# Antibody mutations against a Roadblock/LAMTOR2 domain protein

The starting design was an antibody Fv set against a Roadblock/LAMTOR2 domain-containing protein from Methanomicrobiales. All structures and binding effects here were computed, so however plausible, they remain predictions.

Target: MLKQILNKFLILHDVQAAIVIQENGEIIQSMKSGIMIKEELQEVIATIMLDSKKTAAQFGNASLSMVFVEFSDHFLILGPVMEEFYLVVIAKNTANIGQITYEMKKNQDAIVSLL

Starting design: VH: QVQLVQSGAEMKKPGSSVKVSCKASGGSFRKSTFDWVRQAPGQGLEWMGGILVILDKTKYAEKFQGRLTITADRATNTAYMELSSLRFEDTAIYYCARDLFDPFSETDETYWGQGTLVTVSS VL: DIVMTQSPLSLPVTPGEPASISCRSNQSPLDSDGYSFINWYLQRPGQSPQVLIYFNSRRAPGVPDRFSGSGSGTDFTLKISRVEAEDVGVYYCMQATVVTYTFGPGTKVDIK

The two are predicted to dock like this:
Amino acid sequence: MLKQILNKFLILHDVQAAIVIQENGEIIQSMKSGIMIKEELQEVIATIMLDSKKTAAQFGNASLSMVFVEFSDHFLILGPVMEEFYLVVIAKNTANIGQITYEMKKNQDAIVSLL
Amino acid sequence: QVQLVQSGAEMKKPGSSVKVSCKASGGSFRKSTFDWVRQAPGQGLEWMGGILVILDKTKYAEKFQGRLTITADRATNTAYMELSSLRFEDTAIYYCARDLFDPFSETDETYWGQGTLVTVSS
Amino acid sequence: DIVMTQSPLSLPVTPGEPASISCRSNQSPLDSDGYSFINWYLQRPGQSPQVLIYFNSRRAPGVPDRFSGSGSGTDFTLKISRVEAEDVGVYYCMQATVVTYTFGPGTKVDIK
């Protein structure tokens, strides 16, 4: 079931990977399409989410909703699904961000139920 | 290379239990799901259940709930299924299947063991 | 449990010609219309099953592009554009949308 939900992202145009990751860096489930992701990105993702959470705390009761990181040829969209667990989508910079974020919000509860 | 080697054939009496092992080599054992699928003589495939190793989270087909236990031992990189209260209709070949999901590896695919014949007879 | 059916159950083929196998589920979509996912497997005589297609249409690594999967909702199709002798065996669909996962009864493909 979790892998099936992640596949919903892989069928979107130019999406290359969807990953559920724990705050400590552990990969819970992932799917990818033709991309090789270096292990260093795992540590970077964990750091990005930790620091973004700390940043959100500086705005009083604000909670982290989503982190968007754009590179020259691709981007990452990261969002919490529940405490300690994050959903990460990796896509080419030609992907439809709005469609990806919609699917992330739409499937959040289903992912939580499987964790 | 990724390989799954299952334990040998078993002869069992009705009412007993059987434990089948599936030893995995290659890839990260933690970044795996294992599913158990059986095939009775001359019949099709039947999904029994599976485990997501990292969370130690199992799911079972309803007909096996209560008598099937699936486990994974990270120390030996081995998945197990144990089926209790065996009946004659449990005579089948039992397959393990491994879905290796590692975003940092090139071995992101499904692998099957060779099968384990379990015969239940008096 | 979701019941899967396959048509035909037996499919004699001539090498070089196309073949098509239908798979149908009895599940009615509720809130996730169009999001029903199935896998296709081949079991060659005397061998373990192997996956051909995941998630309706994604070919597994090493599977030739003469195999293609399509479909959505409750109706799915596996196509072989040009059958070869090594394609003999039993083809199974399996729904992987909801637990309990269920296989179809299989389609035996044989050379005429």

Numbering is sequential along each chain. Antibody residues carry VH or VL, and unprefixed residues belong to the target.

CDR-H3 lay along the strand running from I28 through K32 and reached the loop beyond it. In CDR-H2, VH I54 and VH L55 covered I28, while VH R30 of CDR-H1 formed a salt bridge with E26. VL aromatic side chains rested on the N-terminal helix around K3, Q4, N7 and K8. Each mutant was built from, and compared with, the best design so far, called the working design.

## The VH loops along the strand

VH D102A, in CDR-H3, was predicted to be harmless. Both aspartate and alanine hydrogen-bonded to K32 through their own backbone, which probably made the carboxylate dispensable. With nothing gained overall, the mutation was not kept.

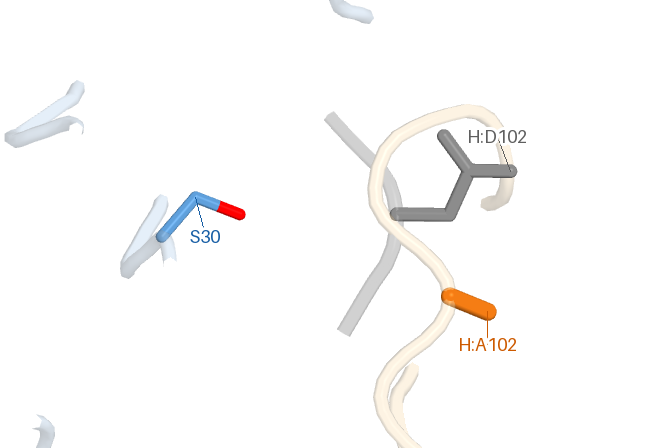
VH D102A near target S30, with the old side chain in gray, the new one in orange and target residues in blue. Dashes in these pictures mark polar contacts in a single prediction; the discussion ignores those that don't recur across predictions.

VH L52V, in CDR-H2, was strongly disfavored by the calculation. The leucine had only grazed I28 and Q29, and the valine mutant gave no reliable binding pose to inspect. A shorter, β-branched side chain may have supported the loop poorly, but such slight contacts did not explain so large a loss.

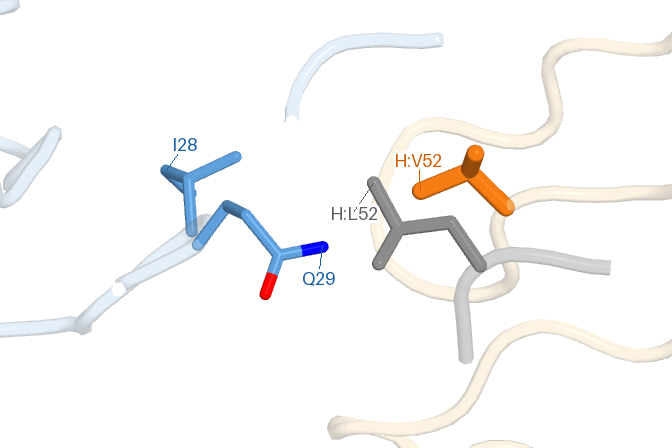
VH L52V with target I28 and Q29.

## The N-terminal region and the I28 patch

The calculation was indifferent to VL Y101F, in CDR-L3. Tyrosine had hydrogen-bonded to the backbone of M1, whereas phenylalanine packed against that residue. Nonpolar contact apparently made up for the missing hydroxyl, and the working design stayed as it was.

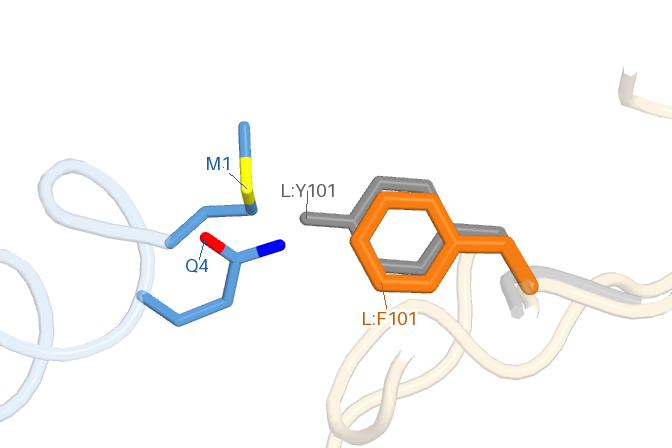
VL Y101F with target M1 and Q4.

VH I54L was expected to reduce affinity. Leucine preserved this CDR-H2 position's contact with I28 and also reached E26, but in CDR-H3, VH D99 lost its packing against K3 and VH P103 drew away from S30. Those losses also appeared in harmless mutants, so the contacts offered no clear cause. Isoleucine was retained.

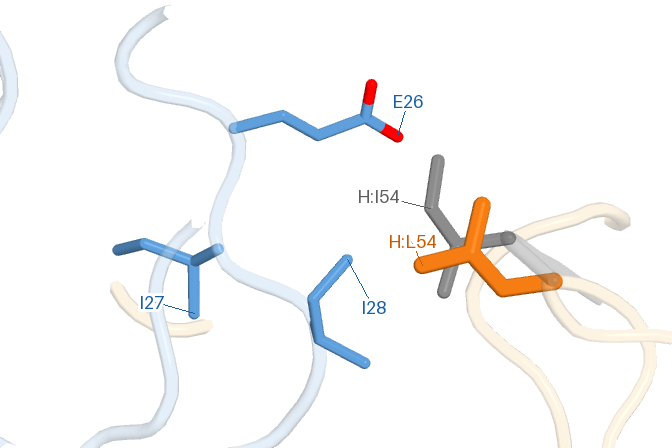
VH I54L with target E26, I27 and I28.

In CDR-L1, VL F37L was predicted to be harmful. Phenylalanine had spanned Q4 and K8, one helical turn apart, while leucine reached only Q4. VL F55 also lost contact with K3, although VL Y101 gained a hydrogen bond to Q4. A broad ring seemed to cover this helix face better than a smaller aliphatic group.

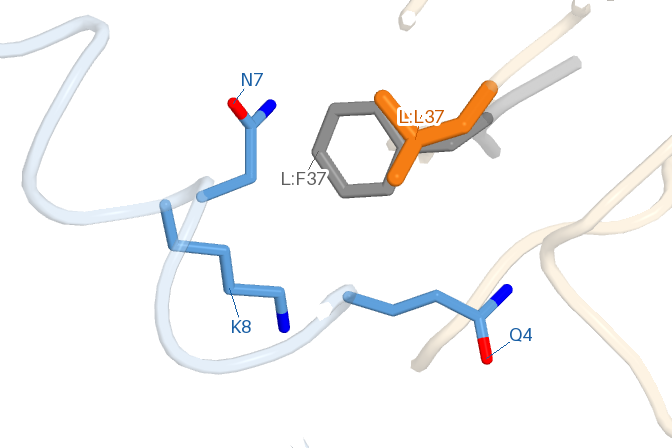
VL F37L with target Q4, N7 and K8.

VL V99I, in CDR-L3, was predicted to be tolerated, without benefit. Valine had just brushed M1, and isoleucine made no consistent target contact. The position appeared too peripheral for an extra methylene to matter, and valine stayed.

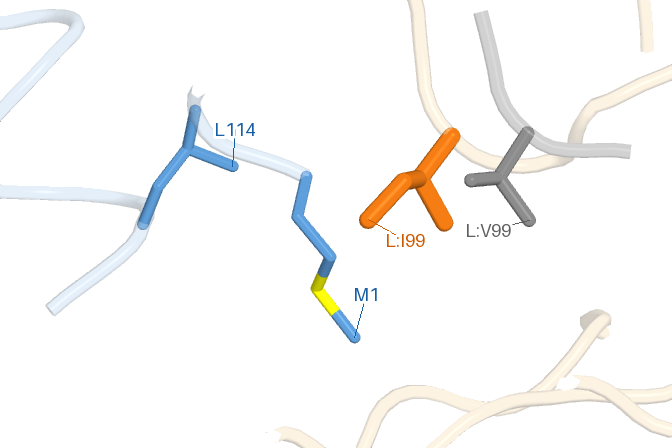
VL V99I with target M1 and L114.

## CDR-H3 and the rim of the VH interface

Together, VH R30E and VH E106Q were expected neither to help nor to hurt. The charge reversal removed the salt bridge to E26, while glutamine lay against M36 as glutamate had. VL F37 also lost contact with K8. Neither original charge looked essential, although opposing effects could have cancelled. The pair was not kept.

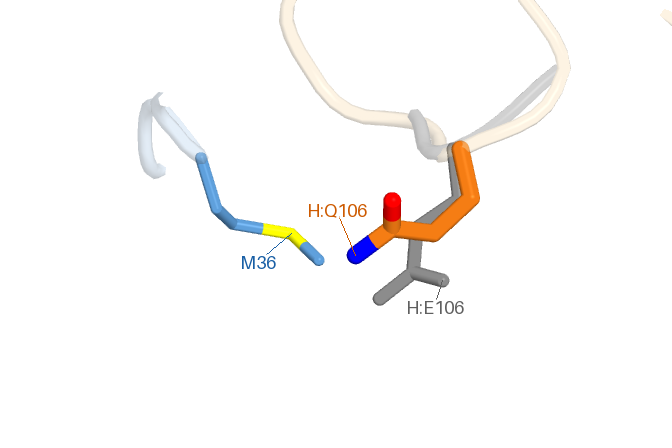
VH E106Q with target M36.

VH F104P was predicted to be tolerated. The phenylalanine, at the tip of CDR-H3, had touched I27, I37, K38, E39 and Q42, whereas proline only skimmed M36. The loop's other contacts shifted: VH F101 gained packing with I27 and a backbone hydrogen bond to S30, and VH P103 traded packing on I27 and S30 for K32. This rearrangement may have compensated, a reminder that a side chain with many contacts can still be replaceable. Phenylalanine remained in the working design.

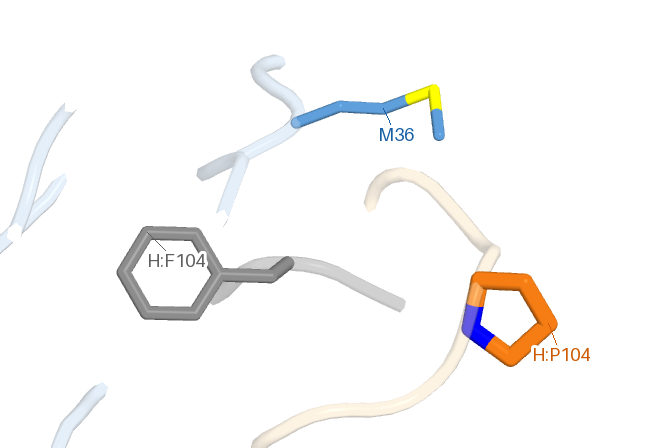
VH F104P near target M36, with the old binder superposed on the new pose.

VH F101M came out neutral in the calculation. The ring had rested on I28 and Q29, and methionine settled on I27 and Q29 instead. This CDR-H3 position did not seem to need an aromatic group, but the mutation brought no advantage and was dropped.

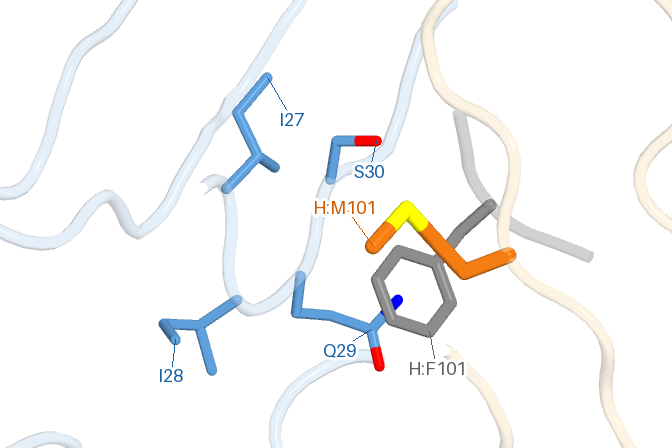
VH F101M with target I27, I28, Q29 and S30.

## CDR-H2 and the VL aromatics

Combining VH R30E with VH L55F was expected to hurt. The E26 salt bridge disappeared again. Phenylalanine kept the leucine's contacts with I28 and L115 and added F85, but nearby VH K57 lost its hydrogen bond to the L115 backbone. Since VH R30E had been tolerated in another pair, the bulkier ring was the likelier cause, though neither mutation was tested alone.

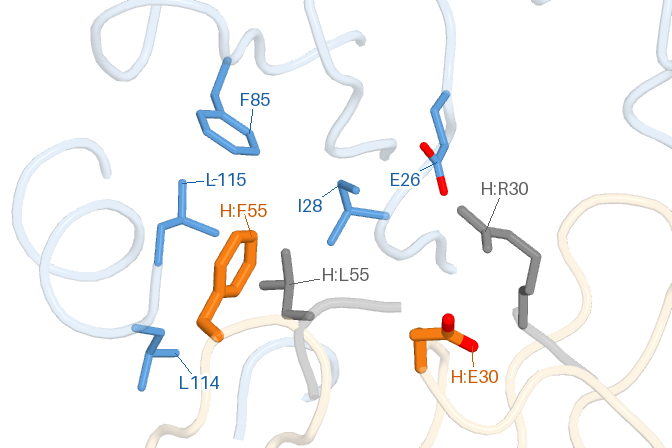
VH L55F and VH R30E with target E26, I28, F85, L114 and L115.

VH L52F was expected to enhance affinity. Where leucine had hardly reached the strand, phenylalanine packed against I28. Taken with the valine result, this suggested that the position needed enough nonpolar bulk to fill the space beside I28. The mutant became the working design.

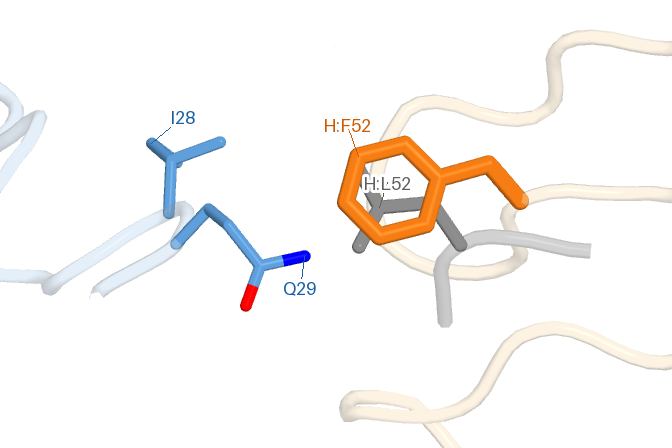
VH L52F with target I28 and Q29.

The pairing of VH F52Y and VL Y35S was predicted to be damaging. The new tyrosine hydrogen-bonded to Q29 and the I28 backbone, and packed against L2 in place of I28. In CDR-L1, VL Y35 had covered both K8 and I11 in the working design, but serine touched only K8. New hydrogen bonds may not have repaid the lost hydrophobic packing, although the two mutations' effects could not be separated. Both were discarded.

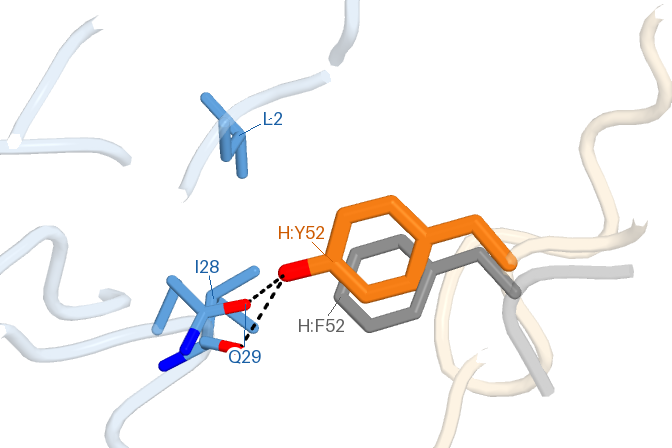
VH F52Y with target L2, I28 and Q29.

VL F37W together with VL Y101F was favored by the calculation. The replacements packed against Q4 and M1 respectively, as their predecessors had in the working design, and VH F52 gained contact with Q29. VL Y101F alone had been neutral earlier, which pointed tentatively to the tryptophan. A larger ring suiting the helix would also fit the leucine result, though the contacts showed little change. Both mutations entered the working design.

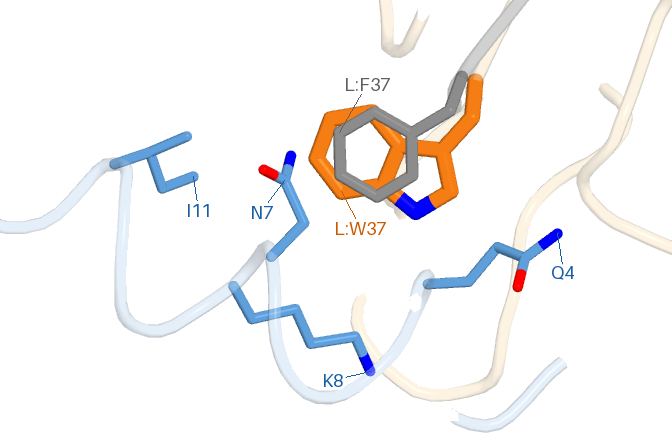
VL F37W with target Q4, N7, K8 and I11.

## CDR-H3 beside K3

VH F101N was predicted to be advantageous. Asparagine gave up the ring's packing on I28 and Q29 and hydrogen-bonded to K3, while VH D99 lost its salt bridge to that lysine. VH K31 also gained a hydrogen bond to the I27 backbone. With methionine no better than phenylalanine, a polar partner for K3 seemed more useful here than hydrophobic bulk, perhaps because VH F52 now covered the strand. The mutation was kept.

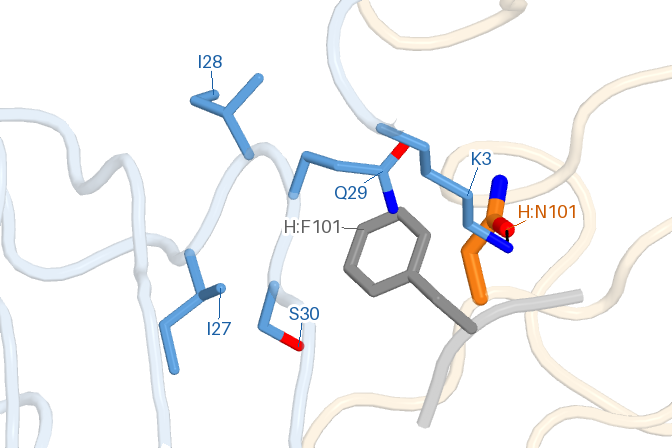
VH F101N with target K3, I27, I28, Q29 and S30.

## What the target wants from a binder

The best design carried VH L52F, VH F101N, VL F37W and VL Y101F. It was strongly favored over the start by the calculation, and its interface was modelled with confidence.

Final design: VH: QVQLVQSGAEMKKPGSSVKVSCKASGGSFRKSTFDWVRQAPGQGLEWMGGIFVILDKTKYAEKFQGRLTITADRATNTAYMELSSLRFEDTAIYYCARDLNDPFSETDETYWGQGTLVTVSS VL: DIVMTQSPLSLPVTPGEPASISCRSNQSPLDSDGYSWINWYLQRPGQSPQVLIYFNSRRAPGVPDRFSGSGSGTDFTLKISRVEAEDVGVYYCMQATVVTFTFGPGTKVDIK

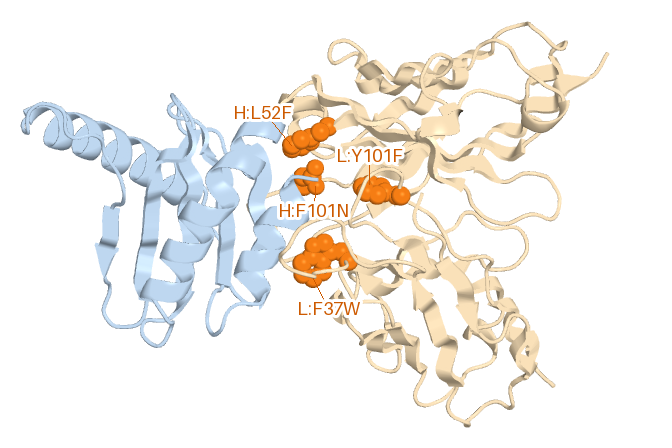
The final complex, with the target in pale blue, the binder in pale orange and side chains that differ from the start as orange spheres.

The predictions favored nonpolar cover for I28, supplied by VH F52, VH I54 and VH L55, and a small polar side chain at VH 101 to meet K3. On the N-terminal helix they favored broad aromatics: in the final model, VL W37 lay across Q4, N7 and I11 and hydrogen-bonded to the Q4 backbone, alongside VL Y35 and VL F55. VL D31 and VL D33 formed salt bridges with K8, and the CDR-H3 backbone held K32, though the value of these contacts was not tested.

The calculation was permissive toward the substitutions tried at VH 102, VH 104, VL 99 and VL 101. It argued against shrinking VH 52 or VL 37, and against leucine at VH 54. VH L55F, VH F52Y and VL Y35S also deserved caution, though each was disfavored only as part of a pair.